The target is an EthD domain-containing protein from leotiomyceta, possibly one domain of a longer chain, with the sequence: MADTPYTPLKTKDYLPLADKFPANAPITVVHMLQFHEVAKYPPSSPHGSLAPVTGREAFHQRYMPAAAAAAQEVGITPAETRFFFTSVVNLLSHNGDVAWDVVAARRYQSFGEYARYQASEAYTTNAVPHRDAALKNWSLVACLEQDVPTF

The starting design is an 84-residue minibinder with the sequence: MIEDFGIEENKANYPNYKGLELYFKKGPLALNMVIIKRDGEDILALFLSNIDTGEFKQQSIPKSEFKNDEEAIEFFKEKIKEVL

Here is the predicted structure of the unmutated complex.
Amino acid sequence: MADTPYTPLKTKDYLPLADKFPANAPITVVHMLQFHEVAKYPPSSPHGSLAPVTGREAFHQRYMPAAAAAAQEVGITPAETRFFFTSVVNLLSHNGDVAWDVVAARRYQSFGEYARYQASEAYTTNAVPHRDAALKNWSLVACLEQDVPTF
Amino acid sequence: MIEDFGIEENKANYPNYKGLELYFKKGPLALNMVIIKRDGEDILALFLSNIDTGEFKQQSIPKSEFKNDEEAIEFFKEKIKEVL
């Protein structure tokens, strides 16, 4: 599929999913991210005056600061980065159409805290426009933490 | 002042934050300063990102520790020197 000038990522309302997790259990959100070559903002966006940047630049240099600031504004514990890999080789995928650029994991104190943060006005207003501009494709999963088996 | 360090004001990045917003970039590194409005106390937050590694660091200081925007700008310049 050819790139379009703008394709916003749909944000799912996570709050109804909180019942699938223990209320106070830490979670890790695993991210698979593919960047646009050039970040894509809607024509009507207040960000239309921004200097053109790559999707990777928009994500790291615009989105991540805004997301971190939003977390502080709403008063949640800053996410702990468990890993963040930027040198990714895509070996095999079911349909072969997606080439991930980043594989990362961020830890939150609970799913409810994560969901509240993601739904906040601070995050949706300040961070989401840069996320949507940066990402061509993405997959997020939330996982309960488990001990790693010894072998 | 700002031109001495290649510092840019990037209010267009964060149009909903109302205050001093500064941006500095060198190679894979970017340093952003944002004023976060919270009940009881405004916070000056700094974010350092590395596009090559994905590393992201943050530091937050009560804005009241600075008398004015000029002092906050000098603090930002000192953080840039740590990157250089």
């Amino acid at each position: 599929m050819a790139d379009t000038p703008y394709t916003p990522l749909k944000t799912k309302d996570y709050l109804p999913l909180a019942d699938k997790f223990p209320a106070n259990a830490p979670i890790t959100v695993v991210h698979m991210l593919q960047f646009h070559e050039v970040a894509k903002y809607p024509p009507s966006s207040p960000h239309g005056s921004l200097a053109p940047v790559t999707g990777r630049e928009a994500f790291h240099q615009r989105y991540m600061p805004a997301a971190a600031a939003a977390a502080q504004e709403v008063g949640i514990t800053p996410a702990e980065t468990r890993f963040f890999f930027t040198s990714v080789v895509n070996l095999l995928s079911h349909n072969g159409d997606v080439a991930w650029d980043v594989v990362a994991a961020r830890r939150y104190q609970s799913f409810g805290e994560y969901a509240r943060y993601q739904a906040s006005e601070a995050y949706t207003t300040n961070a989401v426009p840069h996320r949507d501009a940066a990402l061509k494709n993405w997959s997020l999963v939330a996982c309960l933490e488990q001990d790693v088996p010894t072998f | 002042m700002i031109e001495d360090f290649g510092i840019e004001e990037n209010k267009a990045n964060y149009p909903n934050y109302k205050g001093l917003e500064l941006y500095f970039k060198k190679g894979p590194l970017a340093l952003n300063m944002v004023i976060i409005k919270r009940d009881g106390e405004d916070i000056l937050a700094l974010f350092l990102s590395n596009i090559d590694t994905g590393e992201f660091k943050q530091q937050s200081i009560p804005k009241s520790e600075f008398k004015n925007d000029e002092e906050a700008i000098e603090f930002f310049k000192e953080k840039i020197k740590e990157v250089l």

The site is largely helical, centred on target residues R56 to E73 and flanked by H47, L50, T86, N126 and H130. The binder lays a four-stranded sheet across the central stretch, while its loop at residues 12 to 17 reaches the target's L50, R62 and N126. All structures and outcomes described here are computed predictions, untested by experiment. Substitutions always refer to the binder, and each design is compared with the current lead, initially the starting design.

The first design combines Y17M, I51T, G54L and F56G. Binder Y17 hydrogen-bonds to target N126, I51 packs on target R56, E57 and H60, G54 grazes the surface near target F84, and F56 covers target M64, P65 and A68. Predicted binding drops sharply, and no reliable pose emerges. Stripping several large side chains at once plausibly removes too much contact, although no single substitution can be blamed.

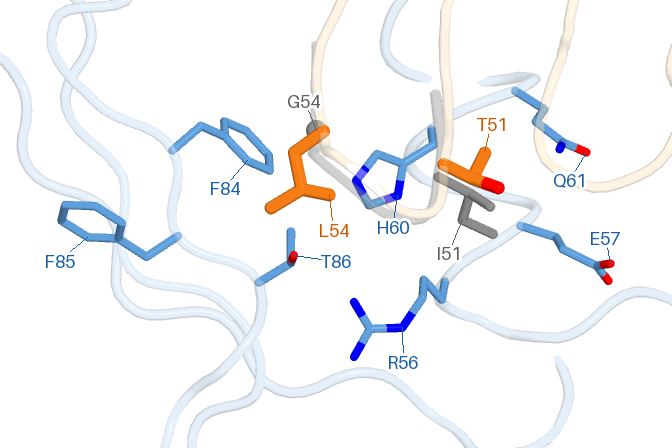
G54L and I51T laid onto the earlier pose near target R56, E57, H60, F84 and T86, with old side chains in gray, new ones in orange and target residues in blue. These views use one predicted model apiece and draw its polar contacts as dashes; only those that persist from model to model count as bonds in the text.

Y23Q alters a first-strand tyrosine that hydrogen-bonds to target Q61. Following this substitution, the target is expected to be bound better, and the design becomes the current lead. The glutamine bonds to the backbone of Q61 instead, and binder P15 meets target H47, while the bond from binder Y17 to target N126 and the salt bridge from binder K25 to target E57 disappear. A more flexible side chain may let the sheet settle differently, but this mixed exchange does not clearly explain the gain.

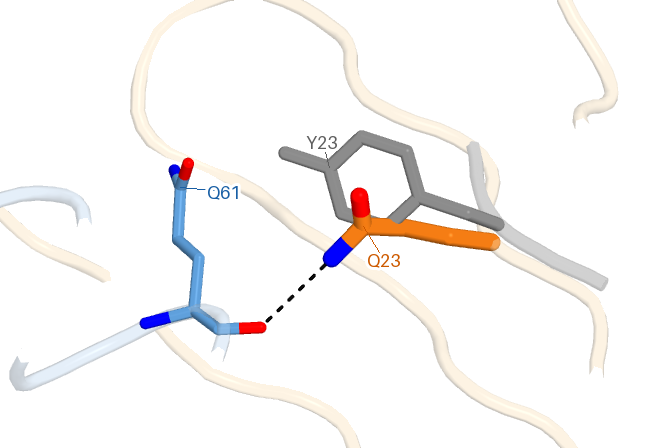
Y23Q beside target Q61.

Next, A12K, N32Q, A45L and G54W are examined together. Binder N32 rests on target P65, whereas A12, A45 and G54 only skim the target, near L50, Q72 and H60 respectively. Modelled binding is enhanced, and all four are carried forward. Binder W54 now packs against target F35, R56, F59, H60, M64, F84, T86 and V102, a largely hydrophobic pocket well suited to an indole ring. Binder L45 reaches target A69 and Q72, Q32 bonds to the backbone of target Q61 as Q23 ceases to, and K12 remains marginal. New hydrogen bonds also join binder R38, I51 and E55 to target Q72, R56 and H60, respectively. Filling the pocket is an attractive explanation, but the credit belongs to the group.

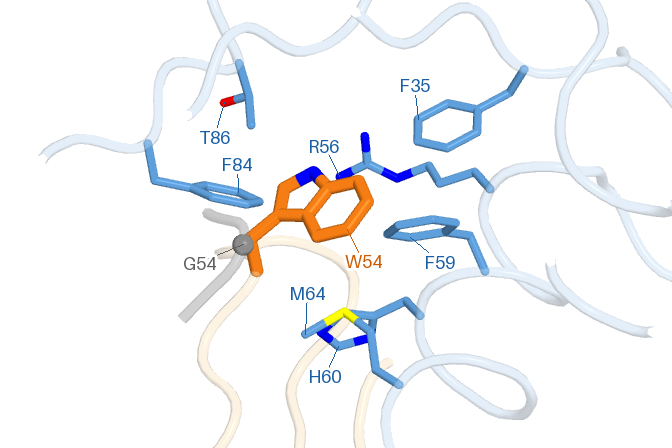
G54W among target F35, R56, F59, H60, M64, F84 and T86.

F56L changes the fourth-strand phenylalanine lying across target M64, P65 and A68. The result is likely a poorer binder than the current lead. Leucine retains M64 and P65 but misses A68, suggesting that hydrophobicity alone is insufficient and that the ring's breadth matters on this helical surface.

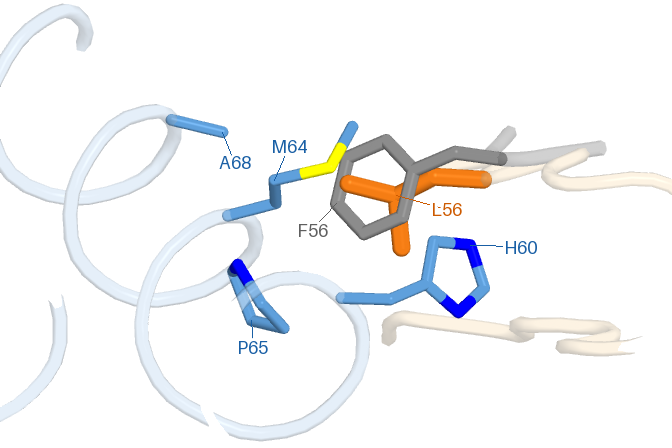
F56L beside target H60, M64, P65 and A68.

N50I is tried at the end of the third strand, where asparagine only brushes target H60. Binding falls steeply, according to the model. Isoleucine is equally peripheral, but binder W54 loses contact with target V102. The asparagine may shape the turn that positions the tryptophan, a role that a branched, nonpolar side chain would fill poorly.

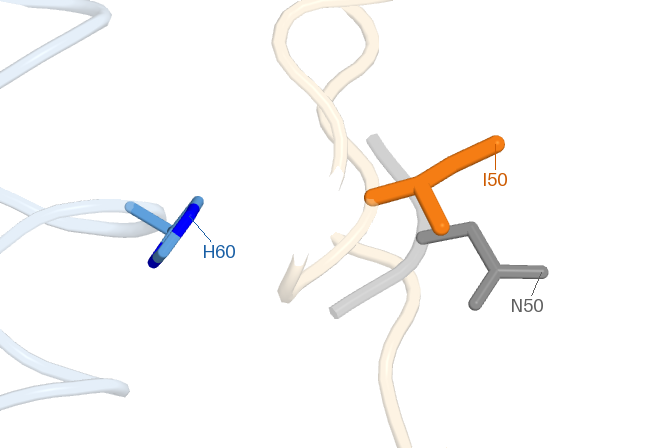
N50I near target H60.

N16A shortens a loop residue that rests against target T125. With this substitution the target is predicted to be bound better, and the design takes over as the current lead. The backbone of binder A16 hydrogen-bonds to target N126. A smaller side chain probably lets the main chain approach closely enough to supply the polar contact itself.

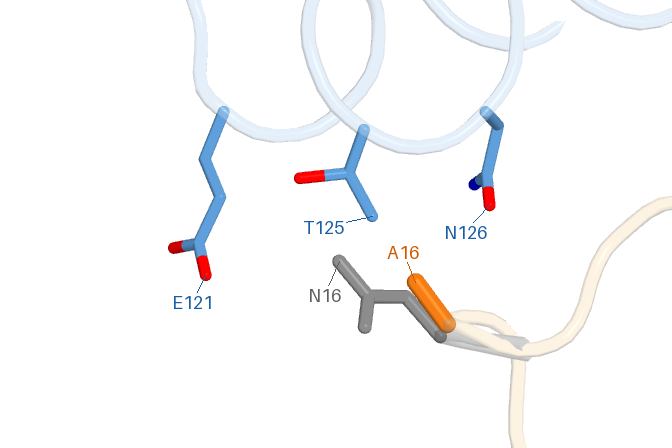
N16A near target E121, T125 and N126.

The next design brings together I36N, L45F, D52E and F56L. Binder I36 packs on target Q72 and E73, L45 on target A69 and Q72, and F56 on target M64, P65 and A68, while D52 lies at the fringe of target R56. Computed binding is greatly diminished. Binder N36 hydrogen-bonds to target E73, F45 and E52 keep their predecessors' partners, and L56 again misses target A68, as does F47 now. Binder R38 trades its bond to target Q72 for a salt bridge with E73. The loss exceeds that of F56L alone, so the other substitutions probably add to it, with new polar contacts failing to make up for lost packing.

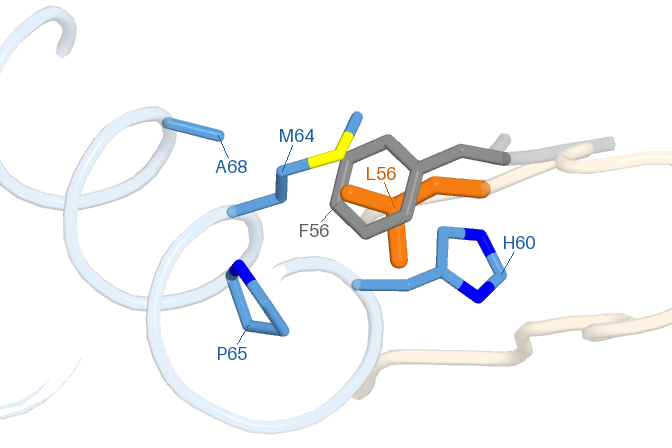
F56L, as part of the combined design, beside target H60, M64, P65 and A68.

K12T replaces a loop lysine that now leans on target L50. This design is likely on par with the current lead, which is retained. Threonine packs on target R62 and bonds through its backbone to target H130, while binder Y14 gains target P46 and Q32 loses target P65. The loop appears to exchange one set of contacts for another of similar value.

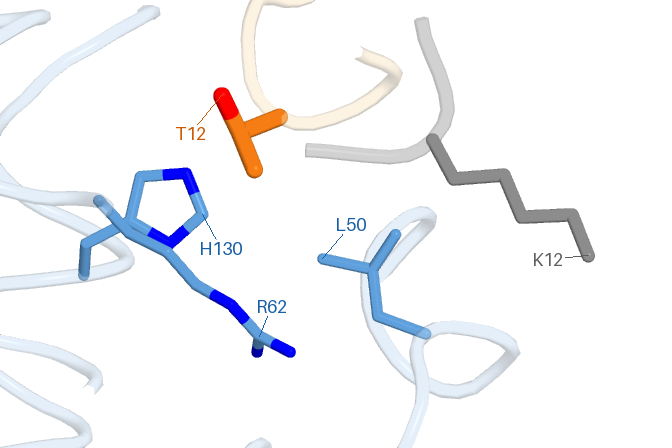
K12T near target L50, R62 and H130, with the old binder laid onto the new pose.

R38F is tried in the second strand, where arginine hydrogen-bonds to target Q72. Predicted binding drops markedly. Phenylalanine lies against target E73 and G75 but cannot make that bond, and binder I51 loses its backbone bond to target R56. This polar helix end, with its acidic E73, probably suits a flexible, positively charged side chain better than a ring.

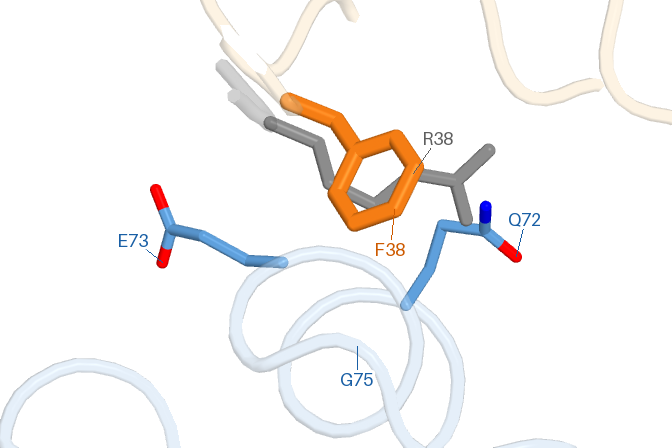
R38F beside target Q72, E73 and G75.

K25N changes a first-strand lysine that, in the current lead, hydrogen-bonds to target Q61. Following the substitution, the target is expected to be bound less well. Asparagine makes no lasting contact. Although it can donate hydrogen bonds, it is apparently too short to span the gap.

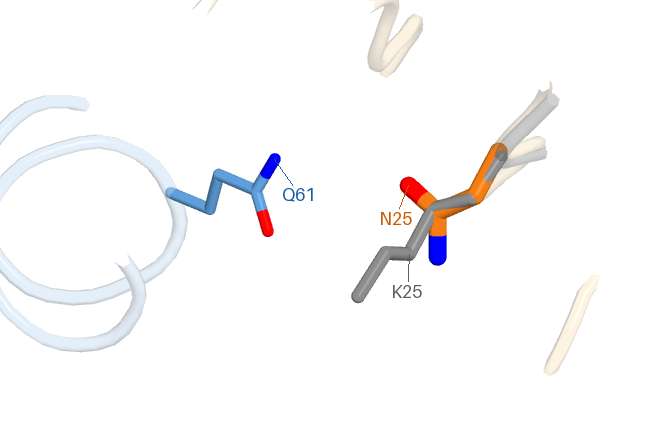
K25N near target Q61.

Here K12A is examined, removing the lysine that touches target L50 and restoring the starting residue. Modelled binding is essentially unaffected, and the lead keeps its lysine. Alanine packs on target R62 and forms backbone bonds to target H47 and H130, while binder Q32 loses target P65. Together with the threonine result, this suggests that position 12 is tolerant and that A12K contributes little to the earlier joint gain.

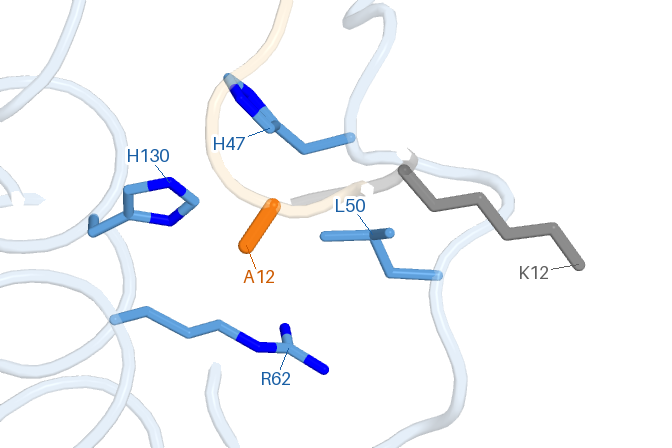
K12A near target H47, L50, R62 and H130, with the old binder laid onto the new pose.

R38W puts tryptophan in place of the arginine bonded to target Q72. It is likely a much poorer binder than the current lead. Tryptophan bonds to the backbone of Q72 and packs on target E73, while binder E55 loses its backbone bond to target H60. Simply having a hydrogen bond here seems inadequate, which again points to the charge or flexibility of arginine.

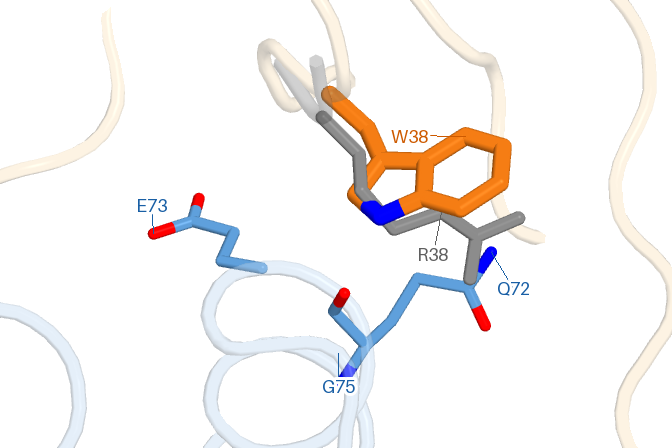
R38W beside target Q72, E73 and G75.

I36L is tried at a second-strand position that packs on target Q72 and E73. Binding declines in the model. Leucine keeps E73 but exchanges Q72 for target A69. Since the two side chains are isomers, shape is the likely cause, and isoleucine's branch near the backbone also tends to favor a strand.

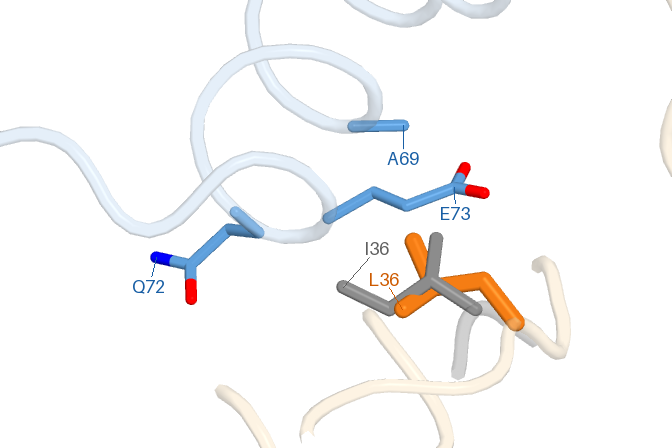
I36L beside target A69, Q72 and E73.

Another design joins Y14E, Q32L, S49T and I51N. Binder Y14 rests on target A66, Q32 bonds to the backbone of target Q61 and packs on P65, and S49 skims target H60 and Q61. Binder I51 packs on target R56, E57 and H60 and makes a backbone bond to R56. After these substitutions the target is predicted to be bound far worse, with no dependable pose. Leucine cannot reproduce the glutamine's hydrogen bond, and asparagine offers less nonpolar surface than isoleucine, but the individual effects cannot be separated.

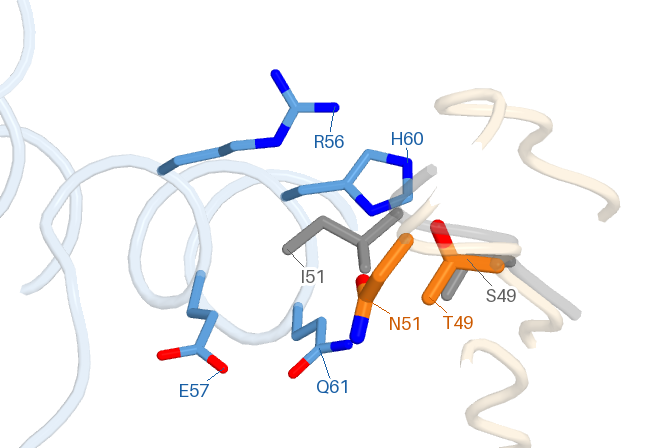
I51N and S49T laid onto the earlier pose near target R56, E57, H60 and Q61.

Y14L, Q32R, F47N and F56Y are then examined as a group. Binder Y14 touches target A66 and Q32 engages target Q61 and P65, while F47 and F56 together cover target M64, P65, A68 and A69. Computed binding is severely diminished, and the pose shifts. Binder L14 moves to target P46 and R32 to target R62, while N47 keeps only target P65 and Y56 only target M64 and A68. Binder N10 and E21 arrive at target L50, but K25 and I36 lose their partners. Making the sheet's nonpolar centre more polar may loosen its register on the helix, though the other substitutions could also contribute.

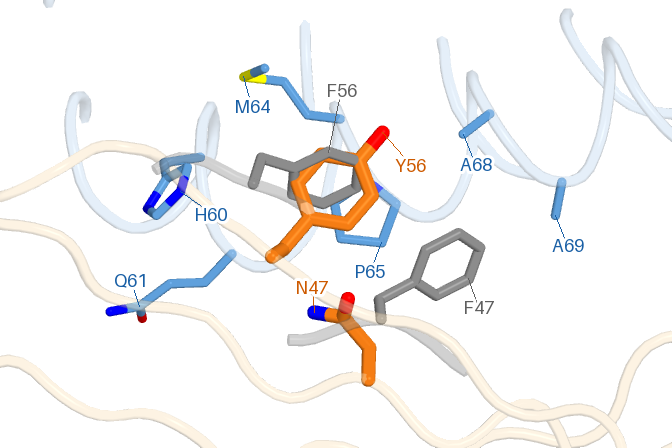
F56Y and F47N near target H60, Q61, M64, P65, A68 and A69.

F56I places a branched aliphatic residue where the ring spans target M64, P65 and A68. This is likely a far weaker binder than the current lead. Isoleucine touches target H60 and M64 but neither P65 nor A68, and binder E55 loses its backbone bond to H60. The penalty exceeds that of leucine, consistent with predicted binding falling as less of the patch is covered.

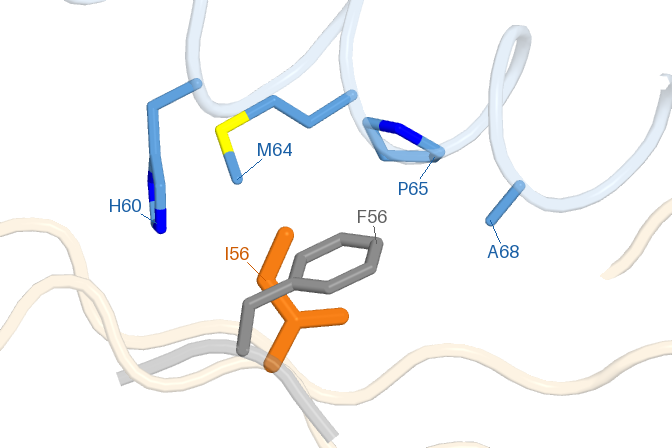
F56I beside target H60, M64, P65 and A68.

Y14Q is tried on its own, replacing the loop tyrosine that rests on target A66. Binding holds steady in the model, and the current lead stands. Glutamine bonds to the backbone of target P46, while binder A16 gains packing on target L50 and R62 and a backbone bond to H130. The loop again seems able to find an equivalent arrangement, so an aromatic residue appears dispensable here.

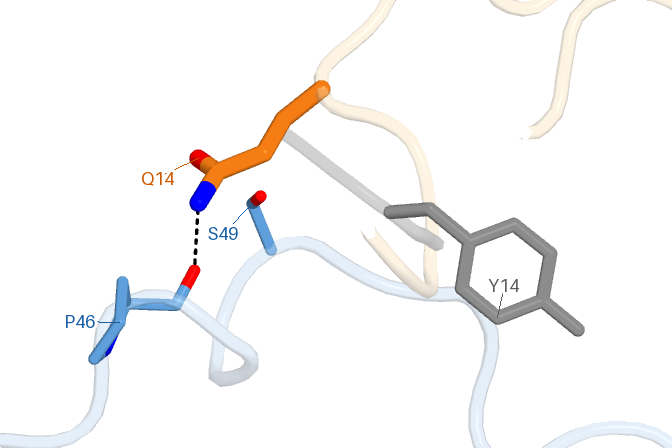
Y14Q near target P46 and S49, with the old binder laid onto the new pose.

R38Y exchanges the arginine that bonds to target Q72 for tyrosine. Following it, the target is expected to be bound much less well. Like phenylalanine, tyrosine packs on target E73 and G75, and its hydroxyl does not recover the bond. The shared behavior of the aromatic replacements suggests that added packing cannot stand in for a long, cationic hydrogen-bond donor.

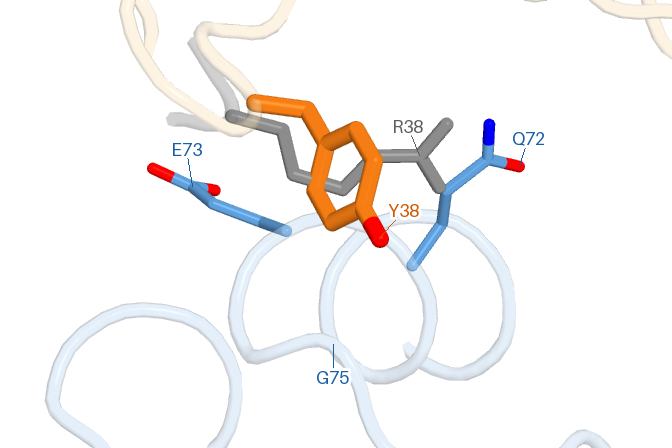
R38Y beside target Q72, E73 and G75.

K12L, K25L, L45A and F56L are examined together. Binder K12 touches target L50, K25 bonds to target Q61, L45 packs on target A69 and Q72, and F56 covers target M64, P65 and A68. Predicted binding is strongly diminished. Binder L12 finds target H47 and R62, and S60 bonds to target Q72, but L25 and A45 make no stable contact, L56 misses target A68, and Q32 loses target P65. Separate substitutions at positions 25 and 56 are already unfavorable, so an accumulation of losses is plausible.

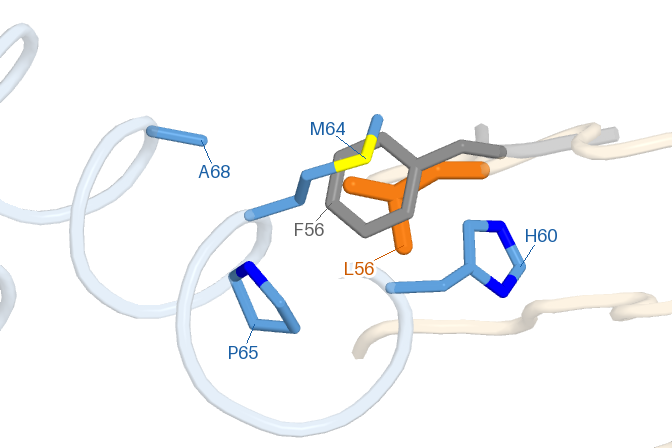
F56L, in this combination, beside target H60, M64, P65 and A68.

The best design overall is therefore the lead established by N16A, which also carries A12K, Y23Q, N32Q, A45L and G54W. It has a confidently modelled interface and is predicted to bind far better than the starting design. Its sequence is: MIEDFGIEENKKNYPAYKGLELQFKKGPLALQMVIIKRDGEDILLLFLSNIDTWEFKQQSIPKSEFKNDEEAIEFFKEKIKEVL

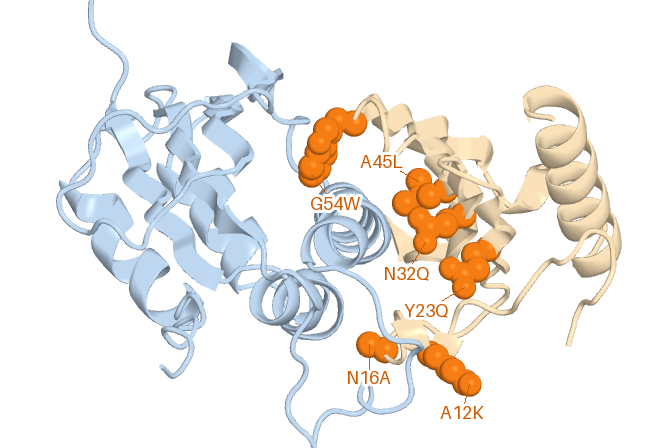
The final complex, with the target in pale blue, the binder in pale orange and side chains that differ from the start as orange spheres.

The predictions favor a binder with a nonpolar core of contacts along the target's central helical stretch. Binder position 56 is best served by phenylalanine spanning target M64, P65 and A68, supported by F47 and L45 alongside and by I51 over target R56, E57 and H60. Tryptophan at binder position 54 fills the pocket lined by target F35, F59, F84 and V102, although its benefit, like those of L45 and Q32, is seen only in combination. Isoleucine is preferred to leucine at position 36, and asparagine to isoleucine at position 50, despite its slight direct contact.

Around this core, the predictions favor long polar side chains on the binder: arginine at 38 for target Q72, and lysine at 25 and glutamine at 32 for target Q61. Glutamine is preferred to tyrosine at 23, and a small residue at 16 appears to let the backbone reach target N126. Binder positions 12 and 14 tolerate the single substitutions tried. The changes to avoid are aromatic residues at 38, smaller aliphatic residues at 56, a shortened side chain at 25, and combinations that give up several central contacts at once.